# Side-chain edits in a minibinder against a LysR family regulator

The starting design was a 64-residue helical minibinder, modelled with its third and fourth helices lying against a LysR family transcriptional regulator from Pseudomonadota. All structures and outcomes described here were computed rather than measured.

Target sequence: MDHWAEIRMFLAVAEGGTVRAAANALSVNHATVIRGVARLEERLGSTLFDKMPSGYRLTEAGAEIVEQARMMESAASRIEAKAFGHDQKVSGVVRLTLPASFATDLLMPSLAMFKAAFPDIALEVIASLELANLGNREADVALRVVVSEDALPETLYGSRLCGFYSAYYCHRLFLQGHTTPAAWLLWHDAPAPTSWQPSGGINVSQTPVRFTETRSQFEAARAGMGITIAPCFLGDADPLLTRVPGGPVSHHGDIWLLTHEDTRRTKRVRLLCDHLRGAILGLAPRLEGRGVRDPLGIGKANAPD

Starting binder sequence: MTMTEEEMEKFLKKLEKRYGKEFREIMKKGKHVAENLLSLMINHFDMLMAFEHYEPLLEYFAKR

Predicted structure:
């Protein structure tokens, strides 16, 4: 119990940037926050913040544990929400928009858990990808990949959850001594990569295979036809595929949870947001392509943090 | 990554045909065009296309 209170104070300072902001968020005085953080630092044997004129900044040690602290906060919120939903019978429609691949290939188990926890909430899962759905209140919550935060409309509220990464994949048999050339598998008129070359004994065909549909291109890689780029959450999870040795792991934006100012305080909207935040943070290693063994160890140098 | 200006303009016409109104709104705003097009593609099941055109799109609109 004491450890969790200290971690909550640490996280509040990390998110608020100052002891004042954290104290306000937790409804405690400054001294309580300062002592809580100091006790956590003493217990861990590490300084978690640099004290700057502008506030508190995470140290390297602080940055390493903040993801775990966020996961703890999300789990605590889900416990409270489950008890609250049971006692108060929270109901009403909540509309979620997200990329369909996130729903079908990543999040459906988490959404099933949400529905089981809040059976009286009418969850609508919308594959429409327009941000205008939030602006027009046709959706309450959006999960999106955002390439530039500066491009987000000013009327949306949200937070960055984790990075979104890609890598190159081919069938596992290409690493097992098979000499059949691997084709580049490319969308339509896309150019073949020129900044890197496969290693690990993979011979590349001079003739690419081209597709107009993402699923067909991914399935061609699974069929052993050649090399495709793919999001890490798909490629790393596929038992037929392996990362191409020498291929980069590349950052392509961040995953954001977005709500509209007018609906973000509604209880059923907050419950869905808390649930999704926890789910995405738990899946962050998979979304960022972390923890996957490089078969030859060549690709680790290209992995972003 | 090398795409000629002509190849990119052909690609942008394909994007307009594919995304219609959403594409036209991004182009009309004129700010963060490349980033918004990439986000649009990624969020529309076209992730592989977006990844393959990531740097070319950023380079094309940086000149404009």
């Amino acid at each position: 119990m004491d450890h969790w209170a200290e971690i909550r104070m640490f996280l509040a300072v990390a998110e608020g940037g100052t002891v004042r902001a954290a104290a306000n968020a937790l409804s405690v005085n400054h001294a309580t926050v300062i002592r809580g953080v100091a006790r956590l630092e003493e217990r861990l044997g590490s300084t978690l913040f640099d004290k700057m004129p502008s506030g508190y900044r995470l140290t390297e040690a602080g940055a390493e544990i903040v993801e775990q602290a966020r996961m703890m906060e999300s789990a605590a919120s889900r416990i409270e929400a489950k008890a609250f939903g049971h006692d108060q019978k929270v109901s009403g429609v909540v509309r979620l928009t997200l990329p369909a691949s996130f729903a079908t290939d990543l999040l459906m188990p988490s959404l099933a858990m949400f529905k089981a926890a809040f059976p009286d909430i009418a969850l609508e899962v919308i594959a429409s990808l327009e941000l205008a759905n939030l602006g027009n209140r046709e959706a309450d919550v959006a999960l999106r990949v955002v390439v530039s935060e500066d491009a987000l409309p000013e009327t949306l509220y949200g937070s960055r959850l984790c990075g979104f990464y890609s890598a190159y994949y081919c069938h596992r048999l290409f690493l097992q001594g098979h000499t059949t050339p691997a084709a580049w598998l490319l969308w339509h008129d896309a150019p073949a990569p020129t900044s890197w070359q496969p290693s690990g004994g993979i011979n590349v065909s001079q003739t690419p295979v081209r597709f107009t549909e993402t699923r067909s291109q991914f399935e061609a890689a699974r069929a052993g036809m050649g090399i495709t780029i793919a999001p890490c959450f798909l490629g790393d999870a596929d038992p037929l595929l392996t990362r191409v040795p020498g291929g980069p792991v590349s950052h392509h934006g961040d995953i954001w949870l977005l709500t509209h100012e007018d609906t973000r305080r509604t209880k059923r909207v907050r419950l869905l947001c808390d649930h999704l935040r926890g789910a995405i943070l738990g899946l962050a290693p998979r979304l960022e392509g972390r923890g996957v063994r490089d078969p030859l160890g060549i690709g680790k140098a290209n992995a972003p943090d | 990554m090398t795409m000629t200006e002509e190849e990119m303009e052909k690609f942008l016409k394909k994007l307009e045909k594919r995304y219609g109104k959403e594409f036209r709104e991004i182009m009309k705003k004129g700010k963060h065009v490349a980033e918004n097009l990439l986000s649009l593609m990624i969020n529309h099941f076209d992730m592989l296309m977006a990844f393959e055109h990531y740097e070319p799109l950023l380079e094309y609109f940086a000149k404009r």

The binder's third helix ran beside target residues R144 to S148, while its fourth lay across a surface that included F164, W187, T214, Q217 and I229. Throughout, residues numbered up to 64 belong to the binder and higher numbers to the target. Each step was built on, and compared with, the incumbent, the best design up to that point.

## Step 1: S39I and E52L

Binder S39 had hydrogen-bonded to the target backbone at V145 and V147. E52 had rested against L186, W187, A190 and I229, hydrogen-bonding to Q217 and the W187 backbone. With S39I and E52L, predicted engagement faded sharply. The variant could not be placed reliably, perhaps because neither new side chain can form hydrogen bonds.

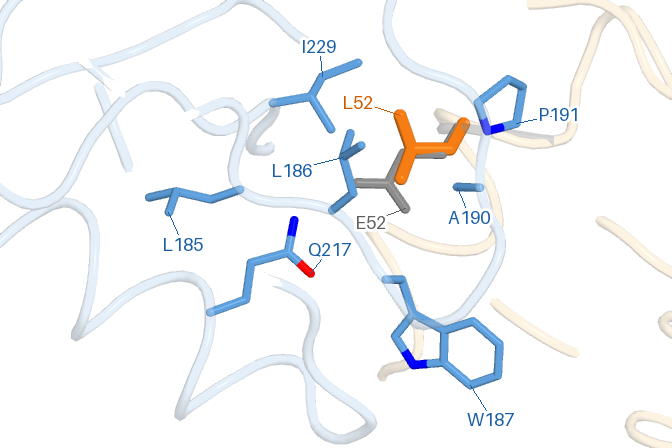
E52L overlaid on the earlier pose near target W187 and Q217, with the old side chain gray, the new one orange and target residues blue. The close-ups each come from a single predicted structure, whose polar contacts are dashed; the text goes by what most predictions agree on, which may be fewer bonds.

## Step 2: T2S and M47Y

T2 had grazed target P191, and M47 had contacted F102, F164 and P231. After T2S and M47Y, predicted affinity was roughly maintained, and the incumbent stayed. Y47 hydrogen-bonded to S101 and reached L234 but left F102, so gains and losses may have cancelled.

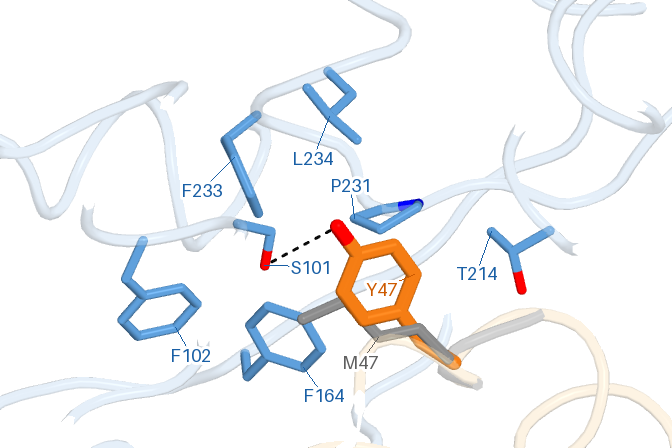
M47Y among target S101, F102, F164 and P231.

## Step 3: T2S and L48P

T2S was next paired with L48P, replacing a leucine that had touched target T214, Q217, I229 and A230. The modelled grip tightened, and this variant became the incumbent. P48 met W187, T214 and Q217, and the neighbouring M47 backbone gained a hydrogen bond to T214. Since S2 made no lasting contact, a more compact residue at 48 was the likelier cause, though it was not tested alone.

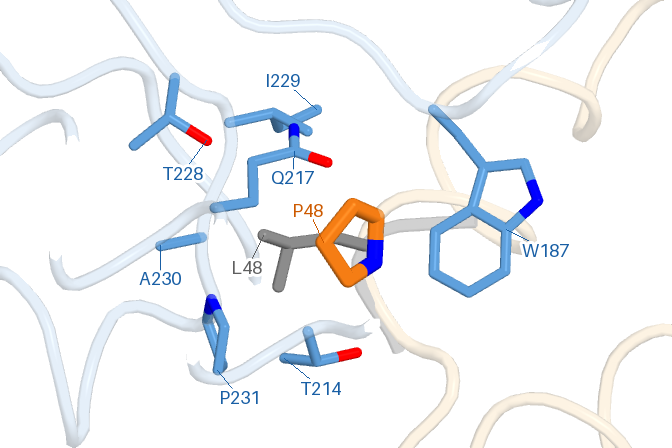
L48P beside target W187, T214 and Q217.

## Step 4: H32Q, S39A and N43L

Binder H32, S39 and N43 had hydrogen-bonded to the target backbone at D150, V147 and V145, respectively. The sequence containing H32Q, S39A and N43L was predicted to bind far more loosely. No dependable arrangement emerged, plausibly because alanine and leucine removed the polar groups aligning the third helix.

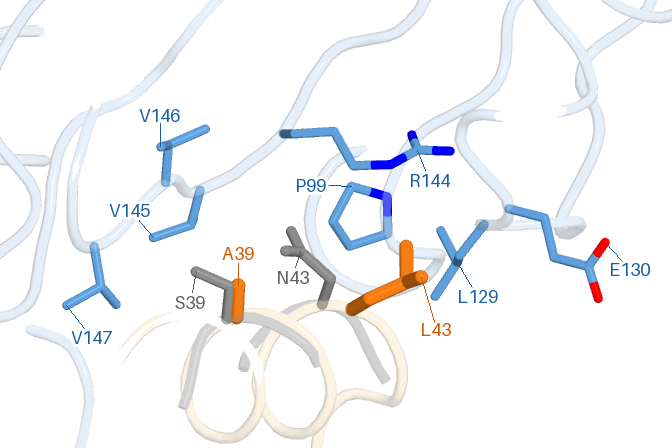
N43L and S39A overlaid on the earlier pose near target R144, V145 and V147.

## Step 5: R18W, E22R and N43F

R18 had leaned on target W187, E22 had lain near the like-charged E130, and N43 had fitted against P99, R144 and V145. With R18W, E22R and N43F, the computed verdict was severe impairment. The binder's position became uncertain. Any benefit from placing arginine near E130 may have been outweighed by exchanging the N43 amide for a bulky ring.

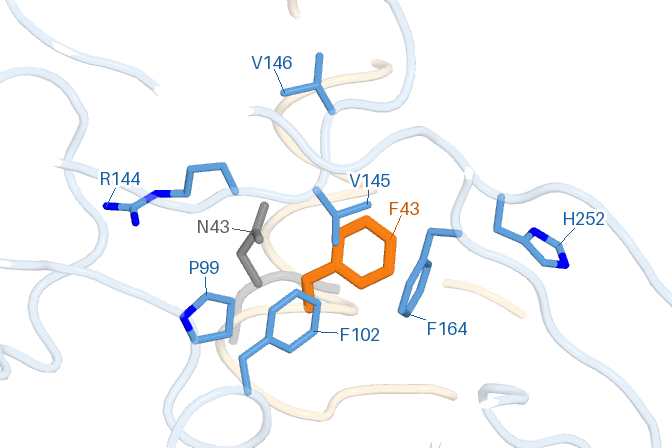
N43F overlaid on the earlier pose near target P99, R144 and V145.

## Step 6: H32K and E52V

H32 had touched target D150 and A151, while E52 had bridged W187 and Q217. Following H32K and E52V, the binder was expected to bind much more weakly. Its contacts could not be assigned with confidence, but a short, nonpolar valine could not have reproduced the glutamate's hydrogen bonds, which may explain the loss.

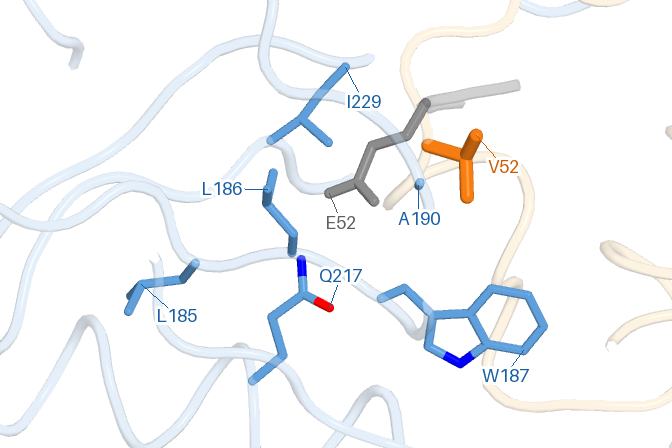
E52V among target L186, W187, Q217 and I229.

## Step 7: N36E, I42V and E52I

N36 had brushed target A151, I42 had rested on V145 and F164, and E52 had held its bridge. With N36E, I42V and E52I, modelled engagement fell steeply. E36 and V42 kept the same partners, whereas I52 touched only A190 and P191. The lost bonds to W187 and Q217 were therefore the likeliest cause.

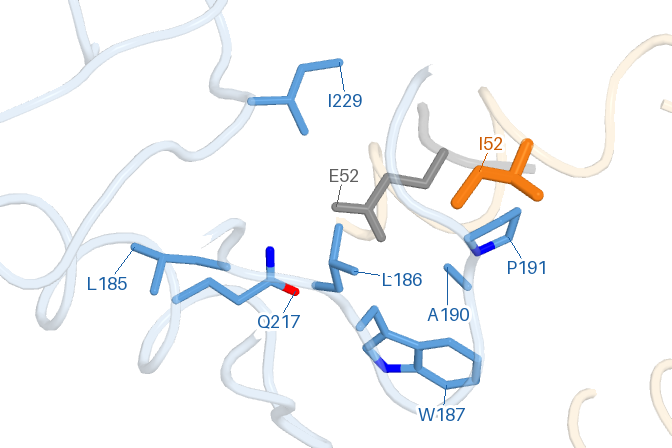
E52I near target W187, A190, P191 and Q217.

## Step 8: E22H, H32M and P48S

E22 had faced target E130, H32 had bonded to the D150 backbone, and P48 had contacted W187, T214 and Q217. After E22H, H32M and P48S, predicted affinity improved, and all three edits were carried forward. S48 hydrogen-bonded to T214 and Q217 through its side chain and to T214 through its backbone, using an amide hydrogen that proline lacks. H22 replaced a like-charge pairing with a hydrogen bond to E130, while M32 stayed against D150 and A151. Either new polar arrangement could have contributed.

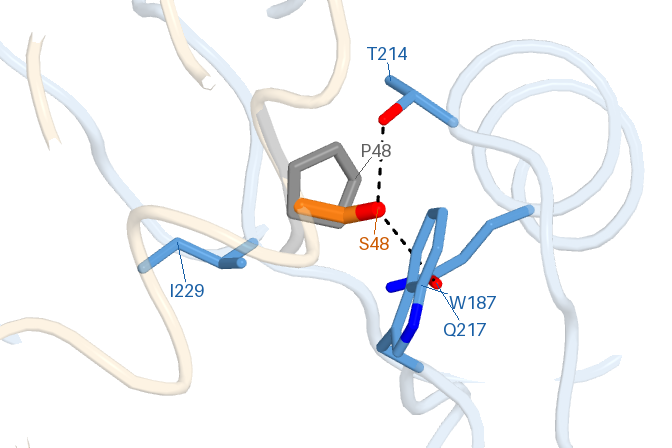
P48S beside target W187, T214 and Q217.

## Step 9: M47Y and S48P

M47 had lain against target F164 and P231, and S48 had bonded to T214 and Q217. With M47Y and S48P, the predicted grip loosened greatly, and no reliable pose remained. Each new residue had been tolerated separately, so losing the serine's bonds may have been compounded by a poor fit between tyrosine and an adjacent rigid proline.

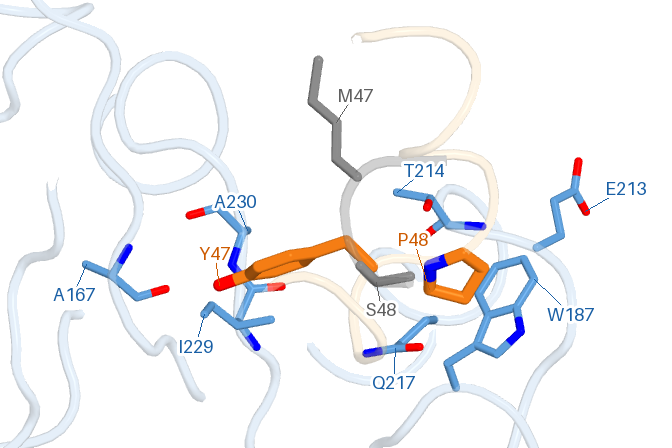
M47Y and S48P overlaid on the earlier pose near target W187, T214 and Q217.

## Step 10: H22E, F45G and M47Y

H22 had bonded to target E130, loop residue F45 had covered S101, T214, R215 and L234, and M47 had met F164 and P231. The sequence containing H22E, F45G and M47Y was predicted to bind more tightly and became the incumbent. Y47 hydrogen-bonded to S101 and spread across F164, T214, P231, F233 and L234, while G45 only skimmed T214. Removing the phenylalanine may have given the tyrosine room that it lacked in step 2. The gain came despite the return of like charges at E22 and E130.

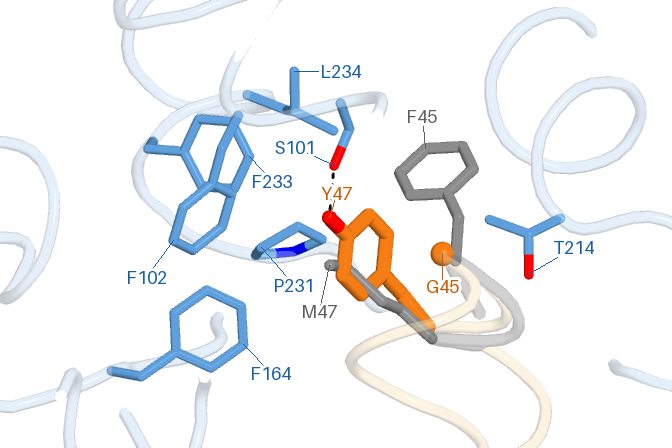
M47Y and F45G among target S101, F164, F233 and L234.

## Step 11: E22N, E35Y and E52I

E22 had adjoined target E130, E35 had rested on V147 and S148, and E52 had bonded to W187 and Q217. For E22N, E35Y and E52I together, the computed verdict was heavy impairment. No trustworthy placement resulted, although step 7 suggested that isoleucine at 52 bore some responsibility.

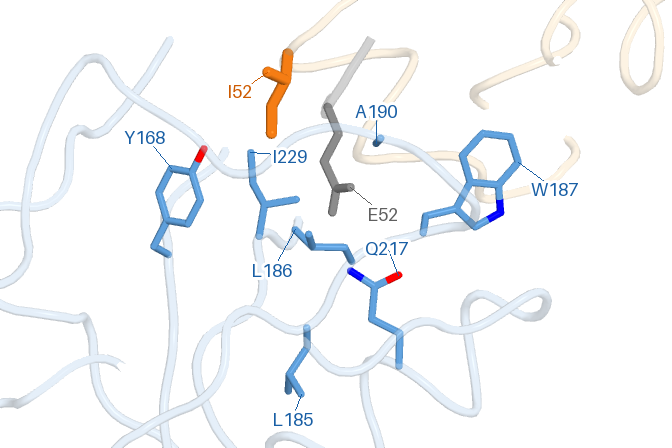
E52I among target L186, W187, Q217 and I229.

## Step 12: E22S, I42V and Y47R

E22 had touched target E130, I42 had contacted V145 and F164, and Y47 had spanned the patch from S101 to L234. Following E22S, I42V and Y47R, binding was predicted to be far weaker. The complex was too uncertain to interpret, but a flexible, charged arginine probably suited that largely nonpolar patch poorly.

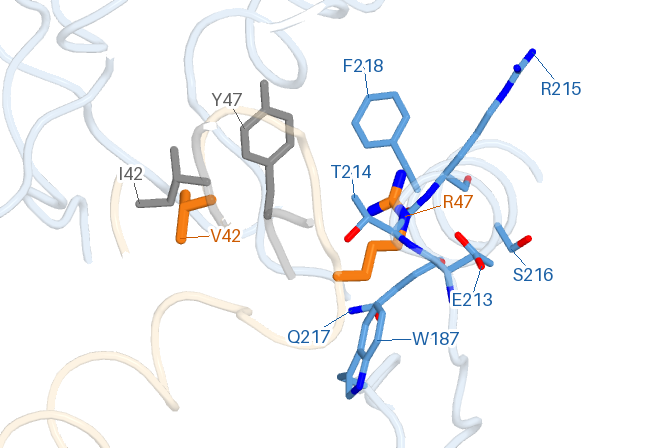
Y47R and I42V overlaid on the earlier pose near target E213, T214 and R215.

## Step 13: L38F, Y47F and M49Y

L38 had scarcely reached target V147, Y47 had bonded to S101, and M49 had leaned on W187. With L38F, Y47F and M49Y, predicted engagement dropped sharply. F38 met V147 and H252, and Y49 remained on W187. F47 lost the S101 bond and the L234 contact, and the S48 side chain lost its bond to T214. The missing tyrosine hydroxyl may have mattered, as may the added bulk at 38 and 49.

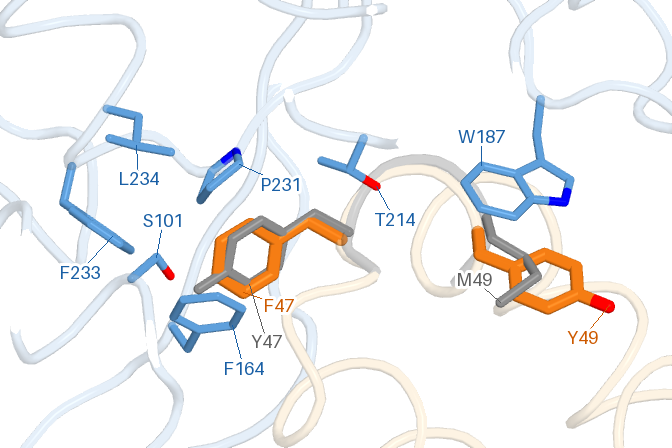
Y47F and M49Y near target S101, F164 and W187.

## Step 14: M49R, E52D and P56E

M49 and E52 had both contacted target W187, with E52 also reaching Q217, while P56 had grazed P191. After M49R, E52D and P56E, computed affinity worsened greatly, leaving no well-defined pose. Aspartate kept the charge but may have been too short to bridge the site, although the two added charges could also have interfered.

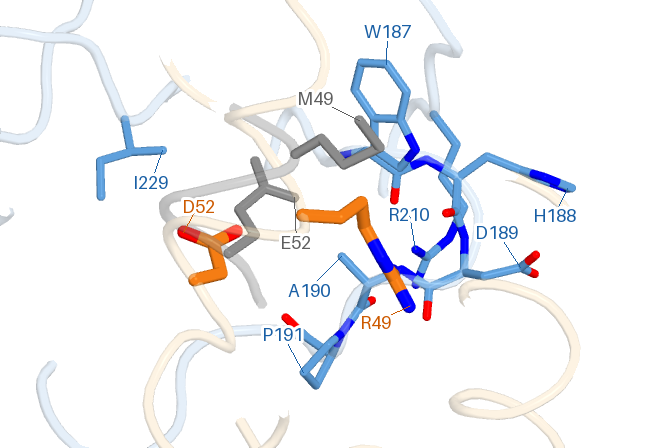
E52D and M49R overlaid on the earlier pose near target W187, D189 and A190.

## Step 15: Y47E and E52Y

Y47 had covered the target patch around F164 and P231, and E52 had linked W187 with Q217. With Y47E and E52Y, the modelled grip became far looser. E47 still bonded to S101 but otherwise touched only P231, and Y52 bonded to the L185 backbone in place of W187 and Q217. These bonds apparently could not make up for the lost ring packing and glutamate bridge.

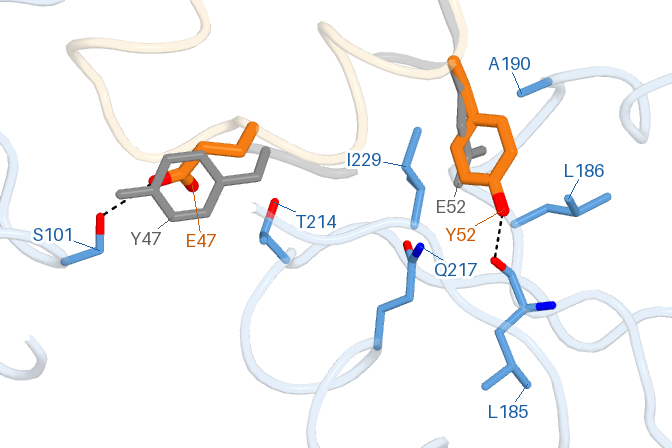
E52Y and Y47E near target S101, L185 and Q217.

## Step 16: N36F and S48Y

N36 had lightly touched target A151, and S48 had bonded to T214 and Q217. The sequence containing N36F and S48Y was expected to bind much more loosely. F36 settled against A151 and Y48 reached F218, I229 and A230, but the serine's bonds disappeared, as did the Y47 backbone bond to T214. The large ring at 48 probably disturbed this close polar fit.

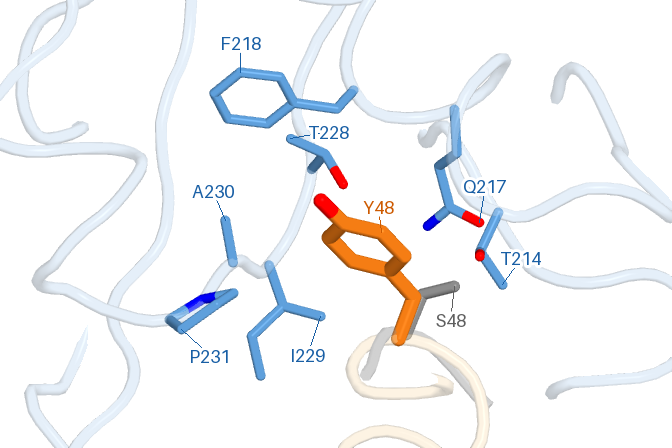
S48Y among target T214, Q217, F218 and I229.

## The final design: T2S, H32M, F45G, M47Y and L48S

The incumbent from step 10 ranked best overall. It had a confidently modelled interface and was predicted to bind far better than the start.

Final binder sequence: MSMTEEEMEKFLKKLEKRYGKEFREIMKKGKMVAENLLSLMINHGDYSMAFEHYEPLLEYFAKR

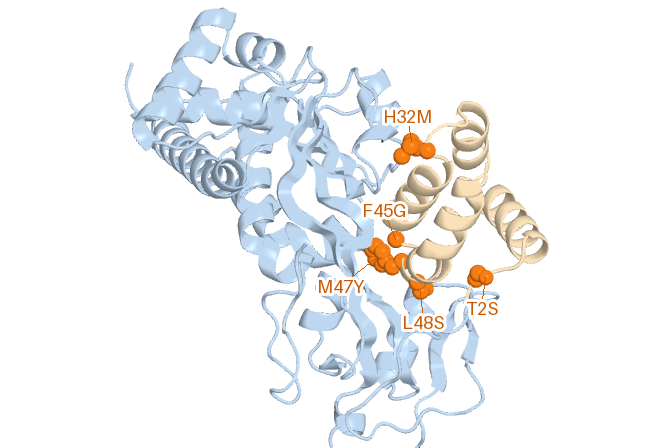
The final complex, with the target pale blue, the binder pale orange and side chains that differ from the start as orange spheres.

## What the predictions favoured

On the binder's fourth helix, the predictions favoured tyrosine at 47, with its ring on the target's nonpolar patch and its hydroxyl at S101, accompanied by glycine at 45. They favoured a small, polar serine at 48 for T214 and Q217, and glutamate at 52 to bridge Q217 and the W187 backbone. On the third helix, they favoured keeping S39 and N43 as partners for the target backbone. Binder F51 and Y54 supplied aromatic packing but were never varied.

Every variant that replaced S39, N43 or E52 was predicted to bind far worse, as were those with a charged residue or phenylalanine at 47, tyrosine at 48, or Y47 beside P48. Because edits always came in groups, the part played by each remained an inference. Taken together, the predictions argued against trading well-placed hydrogen bonds for hydrophobic bulk.